# Shaping a minibinder against a DUF86 domain-containing protein

The target, a DUF86 domain-containing protein from Flavobacteriales, or possibly one domain of it: MKHNLGNLERINHILDAIEKIEIITENISMETFNSNMEKYLSVERLLEIIGEAANHISEEVLYDEDNSTPWKLIIGLRNILSHEYFRVDSKTIYQLATKDIVPLKKEILRIKNKLENN

The starting minibinder, 72 residues long: QYSYEEAKEAADFFLGILRNFAPAAISEELLRDQERHIRSPLLSPSQKELVADQIAQLRVIIAEQKAREAAQ

Computed backbone of the complex, before any changes:
């Protein structure tokens, strides 16, 4: 629709963050990642950015037809990662960054293509 | 796009993070969001089924978190 510029901006922020995570984690072992505070804190921040951007995308864009992506939980992860009084361990951050990001990138690209063709 | 099985696996993983690392107050906020979400006309029956499962799990998680917090 003609009002999708804000949604596309947020989608591009998500893609930019995913691509940065991919660069940081390229060819990295879990052991090396866990010992590199700069890398795991950077990835943690990038995951927060993803959740924040997703939180500002309209539900009609995120939830089309039979899309089963758990967007509300992904957005909720932002709240978990941003709180000072509990911490997600670096092993979990590594798994999010190297495994769970893969289907998320595919879905965000699908949504972007759909919006650009409207 | 996520299959039903992939979405359930992803949701169970995120709920596991919540169970292990978050206070009950954060879990309660997410439960309220999911309770609003399940009423959305944008959701298909299969999507509602997944969200219903997440709501059920959140209620169990919150009870466990509250019990741990009360024991401190």
């Amino acid at each position: 629709m003609k009002h999708n510029l804000g949604n596309l901006e947020r989608i591009n922020h998500i893609l930019d963050a995913i691509e940065k995570i991919e660069i940081i984690t390229e060819n990295i072992s879990m052991e090396t990642f866990n010992s590199n505070m700069e890398k795991y804190l950077s990835v943690e921040r990038l995951l927060e950015i993803i959740g924040e951007a997703a939180n500002h995308i309209s539900e009609e864009v995120l939830y089309d037809e039979d899309n089963s992506t758990p967007w509300k939980l992904i957005i909720g992860l932002r709240n978990i990662l941003s709180h000072e009084y509990f911490r997600v361990d670096s092993k979990t951050i590594y798994q999010l960054a190297t495994k769970d990001i893969v289907p998320l990138k595919k879905e965000i690209l699908r949504i972007k293509n759909k919006l650009e063709n409207n | 796009q996520y299959s039903y099985e992939e979405a359930k696996e992803a949701a169970d993983f995120f709920l596991g993070i919540l169970r292990n690392f978050a206070p009950a107050a954060i879990s309660e906020e997410l439960l309220r969001d999911q309770e609003r979400h399940i009423r959305s006309p944008l959701l298909s029956p299969s999507q509602k089924e997944l969200v219903a499962d997440q709501i059920a799990q959140l209620r169990v998680i919150i009870a466990e978190q509250k019990a741990r917090e009360a024991a401190q």

The site centers on a nonpolar patch formed by the target's Pro70, Leu73, Ile74, Leu77, Ile80 and Leu96, bordered by charged residues and a loop bearing Tyr63. All structures and outcomes here are computed rather than measured, by predicting each complex and assessing its interface.

## The helical face and its borders

What does p.His37Val do in the binder's second helix?

Result: Predicted binding is reduced, and the starting design stays. His37 hydrogen-bonds to target Tyr63 and lies against Lys72, whereas the valine candidate cannot be placed reliably. The histidine ring may suit this spot.

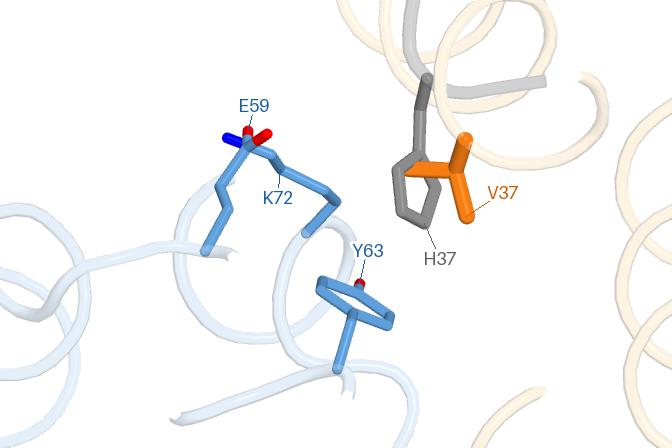
The p.His37Val edit, with the old side chain gray, the new one orange, and target Glu59, Tyr63 and Lys72 blue. In every panel, a dashed line is a polar contact in that particular model; only those that persist from model to model count as bonds in the text.

How do p.Gln1Arg, p.Leu18Pro and p.Gln54Arg fare together?

Result: This candidate greatly underperforms in silico. The original residues touch target Arg110, Ile80 and Leu73, respectively, and no dependable pose emerges after the edits. Proline may disrupt the first helix, though either arginine could contribute.

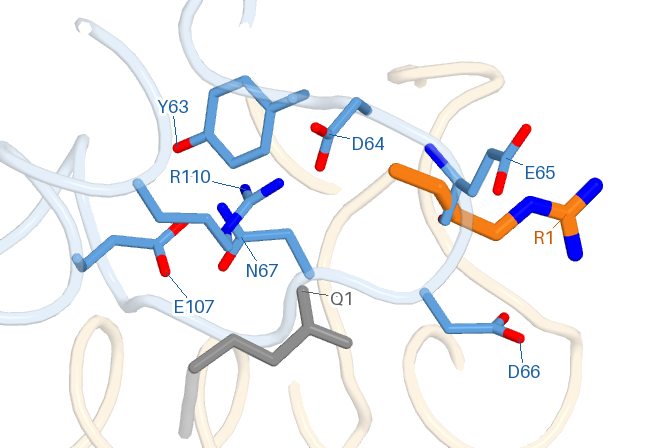
The p.Gln1Arg edit, overlaid on the earlier pose near target Asp66, Glu107 and Arg110.

What follows from p.Leu18Phe in the first helix?

Result: Predicted binding is greatly improved, making this the best design so far. Leucine contacts only target Ile80, while phenylalanine also reaches Gly76 and Leu77. Its broad ring probably covers the space left by glycine's lack of a side chain.

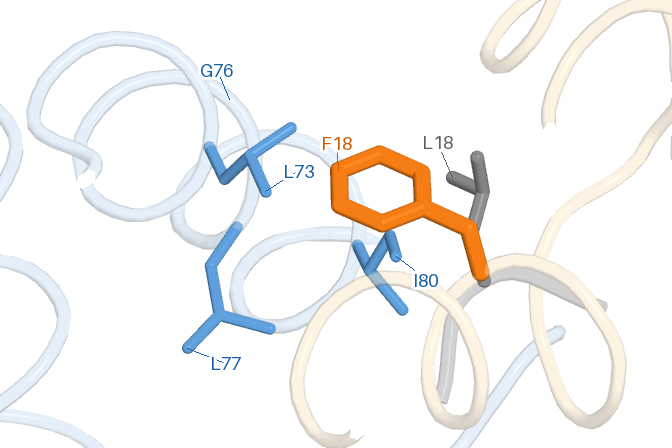
The p.Leu18Phe edit beside target Leu73, Gly76, Leu77 and Ile80.

With Phe18 carried forward, what does p.Phe21Ile do?

Result: The edit is expected to reduce affinity. Isoleucine keeps contact with target Arg87 and Val88, and its backbone hydrogen-bonds to Arg87, but it loses Asp89. A ring may span this target loop better.

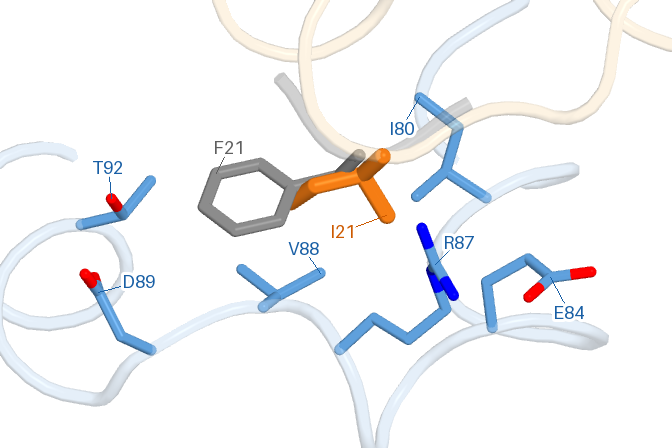
The p.Phe21Ile edit near target Arg87, Val88 and Asp89.

What happens when p.Ile17Val joins the loop edits p.Ser40Thr and p.Leu43Phe?

Result: Predicted binding is sharply reduced. Ile17 rests against target Leu77, Thr92 and Leu96, while valine only grazes the surface. Binder position 40 still skims target Glu59, and position 43 still meets Tyr63. Shortening residue 17 is a plausible cause, but is not isolated.

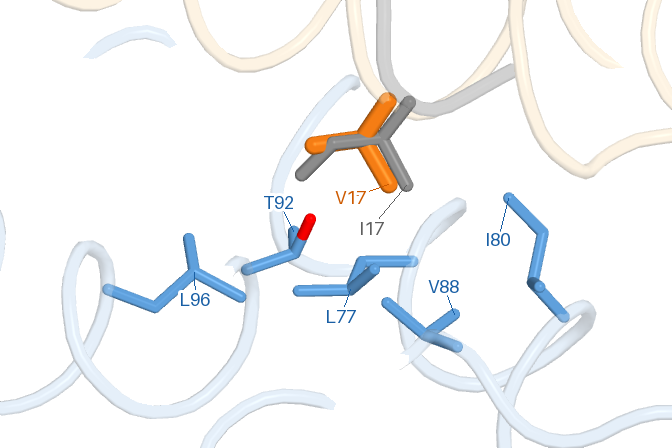
The p.Ile17Val edit near target Leu77, Thr92 and Leu96.

How does p.Phe18Val compare?

Result: It underperforms in silico, so Phe18 stays. Valine retains target Ile80 but gives up Gly76 and Leu77, supporting the idea that this position needs a broad side chain.

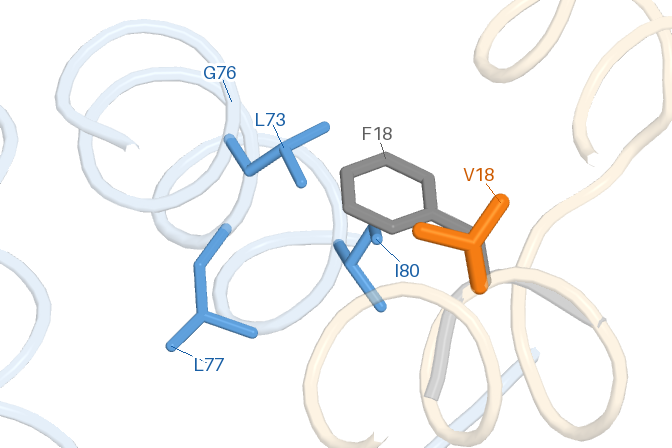
The p.Phe18Val edit beside target Gly76, Leu77 and Ile80.

What about p.Leu30Tyr in the second helix?

Result: Predicted binding is reduced. Leu30 sits against target Leu73, whereas tyrosine finds no consistent contact. The longer, more polar side chain may fit poorly here.

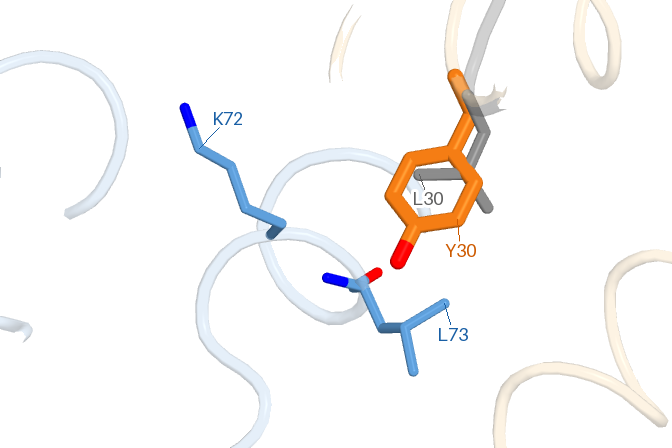
The p.Leu30Tyr edit near target Lys72 and Leu73.

## The amino terminus and first helix

What is the effect of p.Tyr2Thr with p.Phe13Gln?

Result: The pair outperforms the best design so far in silico, and both edits are kept. Tyr2 touches target Thr69, Pro70 and Pro103, but threonine has no stable partner. Phe13 meets target Gln95, Leu96 and Asp100, while glutamine just brushes Asp100. Elsewhere, binder Ala10 gains target Pro70 and binder Phe21 gains Thr92, but the contacts do not clearly explain the improvement.

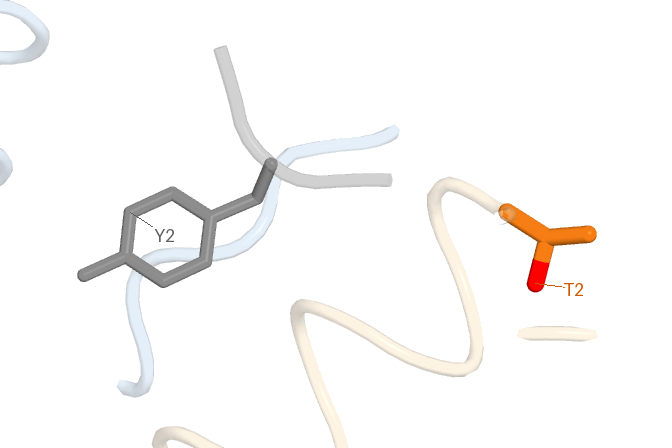
The p.Tyr2Thr edit, with the old binder overlaid on the new pose and no target residue close enough to draw.

How does the design respond to p.Ile17Ser and p.Gln54Asp?

Result: These edits are expected to reduce affinity greatly. Ile17's packing against target Thr92 and Leu96 gives way to glancing contacts, as does Gln54's against Leu73. A small polar residue and a negative charge could each be poor partners for these largely nonpolar surfaces.

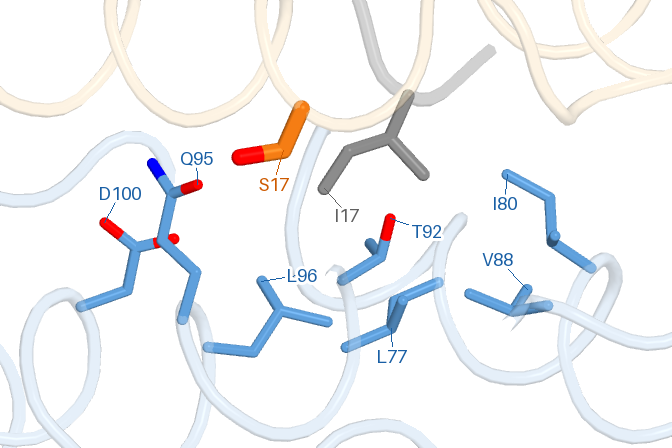
The p.Ile17Ser edit near target Thr92, Gln95, Leu96 and Asp100.

What comes of p.Gln1Gly with p.Phe14Leu?

Result: Predicted binding is essentially unchanged, and the candidate is not adopted. Leu14 keeps target Leu73 and Ile74 but loses Pro70, Leu77 and Leu96. Gly1 makes only faint contacts, while binder Thr2 gains hydrogen bonds to target Ser68 and Thr69. Gains and losses may cancel.

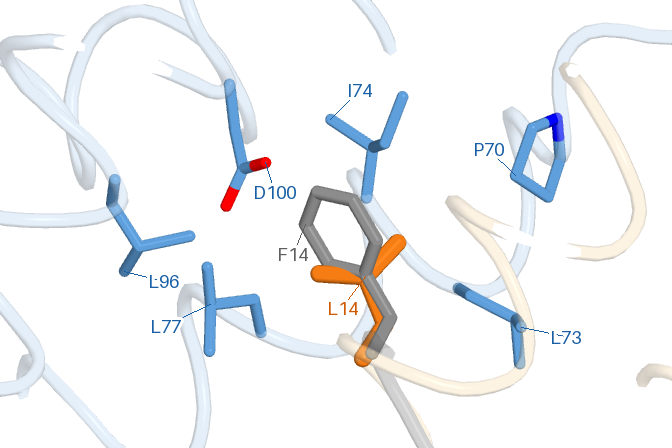
The p.Phe14Leu edit among target Pro70, Leu73, Ile74, Leu77 and Leu96.

## The second helix and flanking loops

What does p.His37Arg change?

Result: Predicted binding is greatly reduced. Arginine still touches target Tyr63 and Lys72, but binder Asp33 loses its salt bridge to that lysine, and binder Leu42 loses target Glu59. A long, positive side chain may disturb the nearby charge pairing.

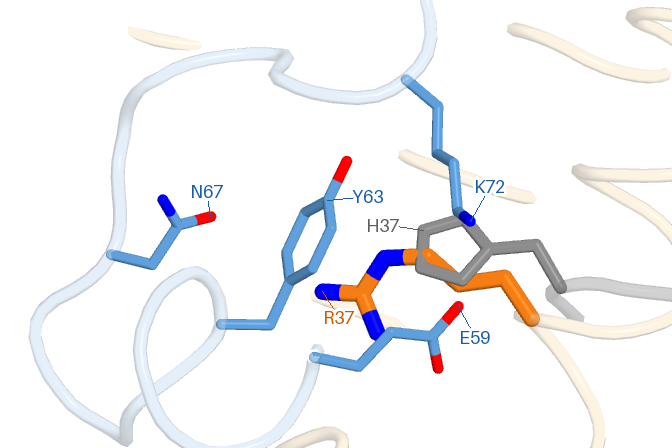
The p.His37Arg edit near target Glu59, Tyr63, Asn67 and Lys72.

How do the loop edits p.Ala22Tyr and p.Leu42Ile fare?

Result: The candidate underperforms by a wide margin in silico. Tyr22 keeps target Ile80, adds a hydrogen bond to its backbone and reaches Phe86. Ile42 retains target Glu59 and Glu60. Binder Phe21 loses target Asp89, but the contacts hardly explain so large a drop.

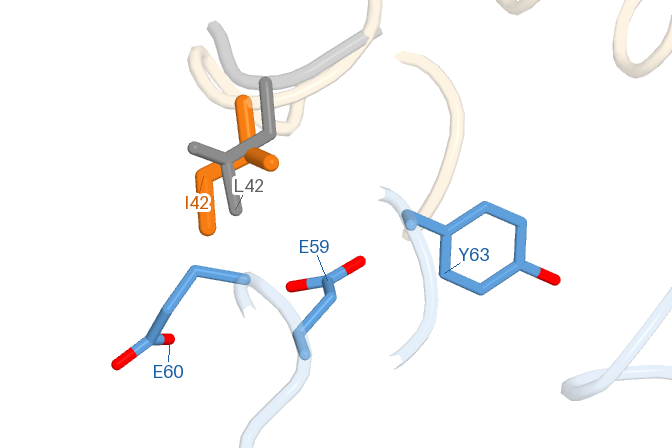
The p.Leu42Ile edit beside target Glu59, Glu60 and Tyr63.

And p.Ala22Thr with p.Glu29Phe?

Result: A large reduction in affinity is expected. Beforehand, Ala22 rests on target Ile80 and Glu29 skims Asn79; afterwards, the binder's placement is uncertain. Position 22 may have little room, though neither replacement there is tested alone.

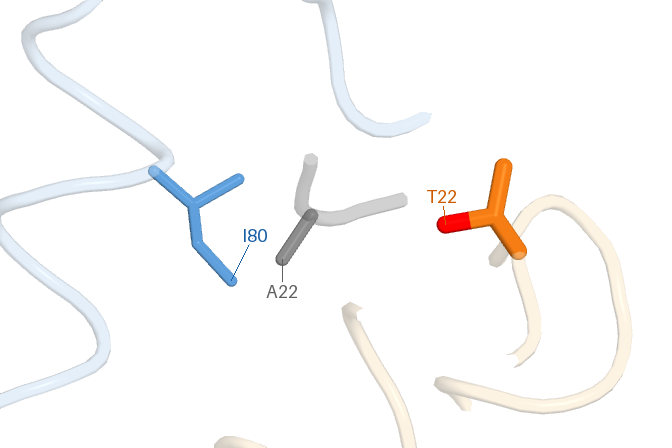
The p.Ala22Thr edit, overlaid on the earlier pose beside target Ile80.

## The central patch and its rim

What happens with p.Phe14Arg, p.Phe18Ser and p.Asp33Glu?

Result: Predicted binding is sharply reduced. The edits replace two rings covering the target's nonpolar patch and lengthen the salt-bridge partner of target Lys72. No reliable pose results, so lost hydrophobic packing is only a likely explanation.

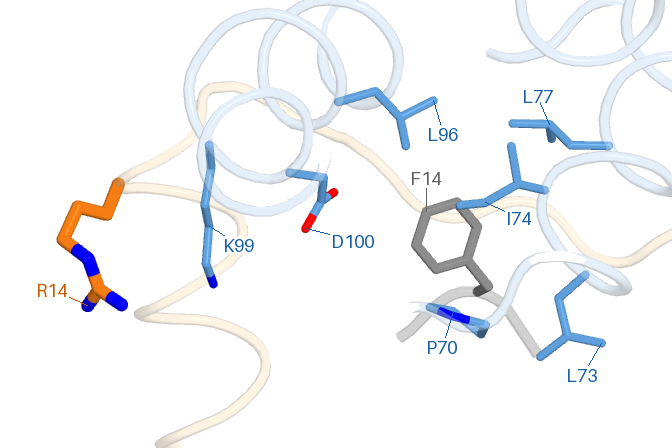
The p.Phe14Arg edit, overlaid on the earlier pose near target Pro70, Leu73, Ile74, Leu77 and Leu96.

What does p.Leu15Lys do on its own?

Result: It greatly underperforms in silico. Leu15 lies against target Leu73, and the lysine candidate has no well-defined placement. Putting a charge against that leucine is probably costly.

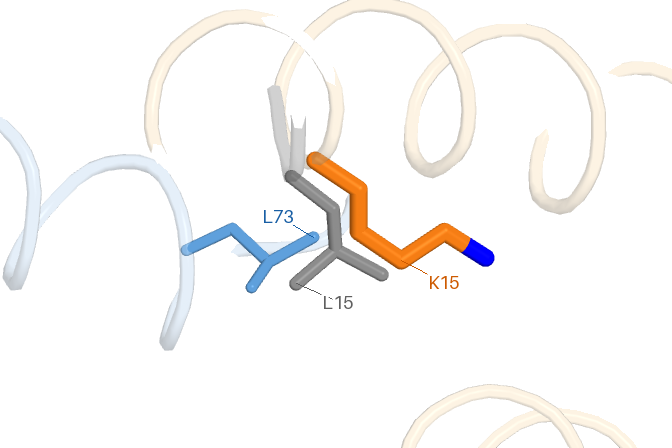
The p.Leu15Lys edit beside target Leu73.

How do p.Gln1Gly, p.Ala7Gly and p.Gln13Ser fare together?

Result: They are expected to enhance affinity, and all are kept. Gly1 forms a backbone-to-backbone hydrogen bond with target Asp66, where Gln1 has no lasting contact, and binder Thr2 gains hydrogen bonds to target Ser68 and Thr69. Gly7 touches target Ser68 more lightly than alanine does, while Ser13 turns a faint contact with target Asp100 into a hydrogen bond. The glycines may let the terminus settle along the target loop, but no single edit can be credited.

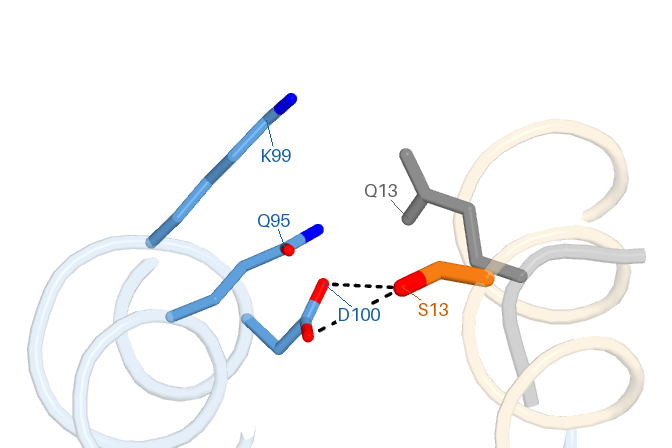
The p.Gln13Ser edit near target Gln95, Lys99 and Asp100.

## The whole interface

The best design overall: GTSYEEGKEAADSFLGIFRNFAPAAISEELLRDQERHIRSPLLSPSQKELVADQIAQLRVIIAEQKAREAAQ

It carries p.Gln1Gly, p.Tyr2Thr, p.Ala7Gly, p.Phe13Ser and p.Leu18Phe. Its interface is confidently modelled, and it greatly outperforms the start in silico.

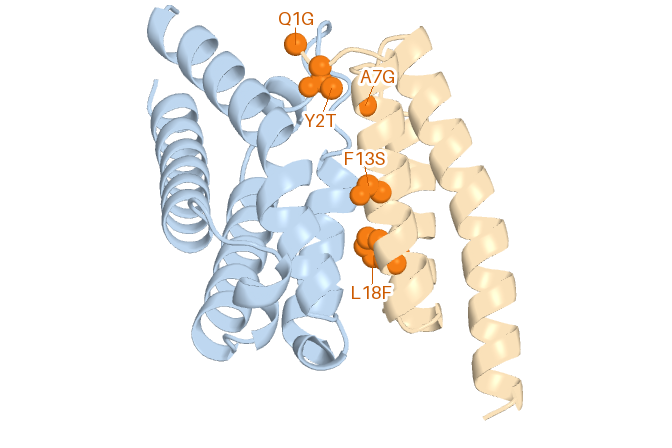
The final complex, with the target pale blue, the binder pale orange and side chains that differ from the start as orange spheres.

The predictions favor a hydrophobic first helix across the target's nonpolar patch. The clearest preference is phenylalanine at binder position 18, over target Gly76, Leu77 and Ile80. Single edits also support binder Leu15 and Leu30 against target Leu73, binder Phe21 by target Val88 and Asp89, and binder His37 against target Tyr63 and Lys72. Combined edits suggest keeping the binder's Ile17, a small Ala22 and a nonpolar residue at 14.

At the rim, the predictions favor small or polar binder residues: Gly1 and Thr2 along the target loop from Asp66 to Thr69, Ser13 beside target Asp100, and Asp33 paired with target Lys72. They disfavor charges on the nonpolar face, smaller side chains at binder positions 17, 18 and 21, tyrosine at 30, and valine or arginine at 37.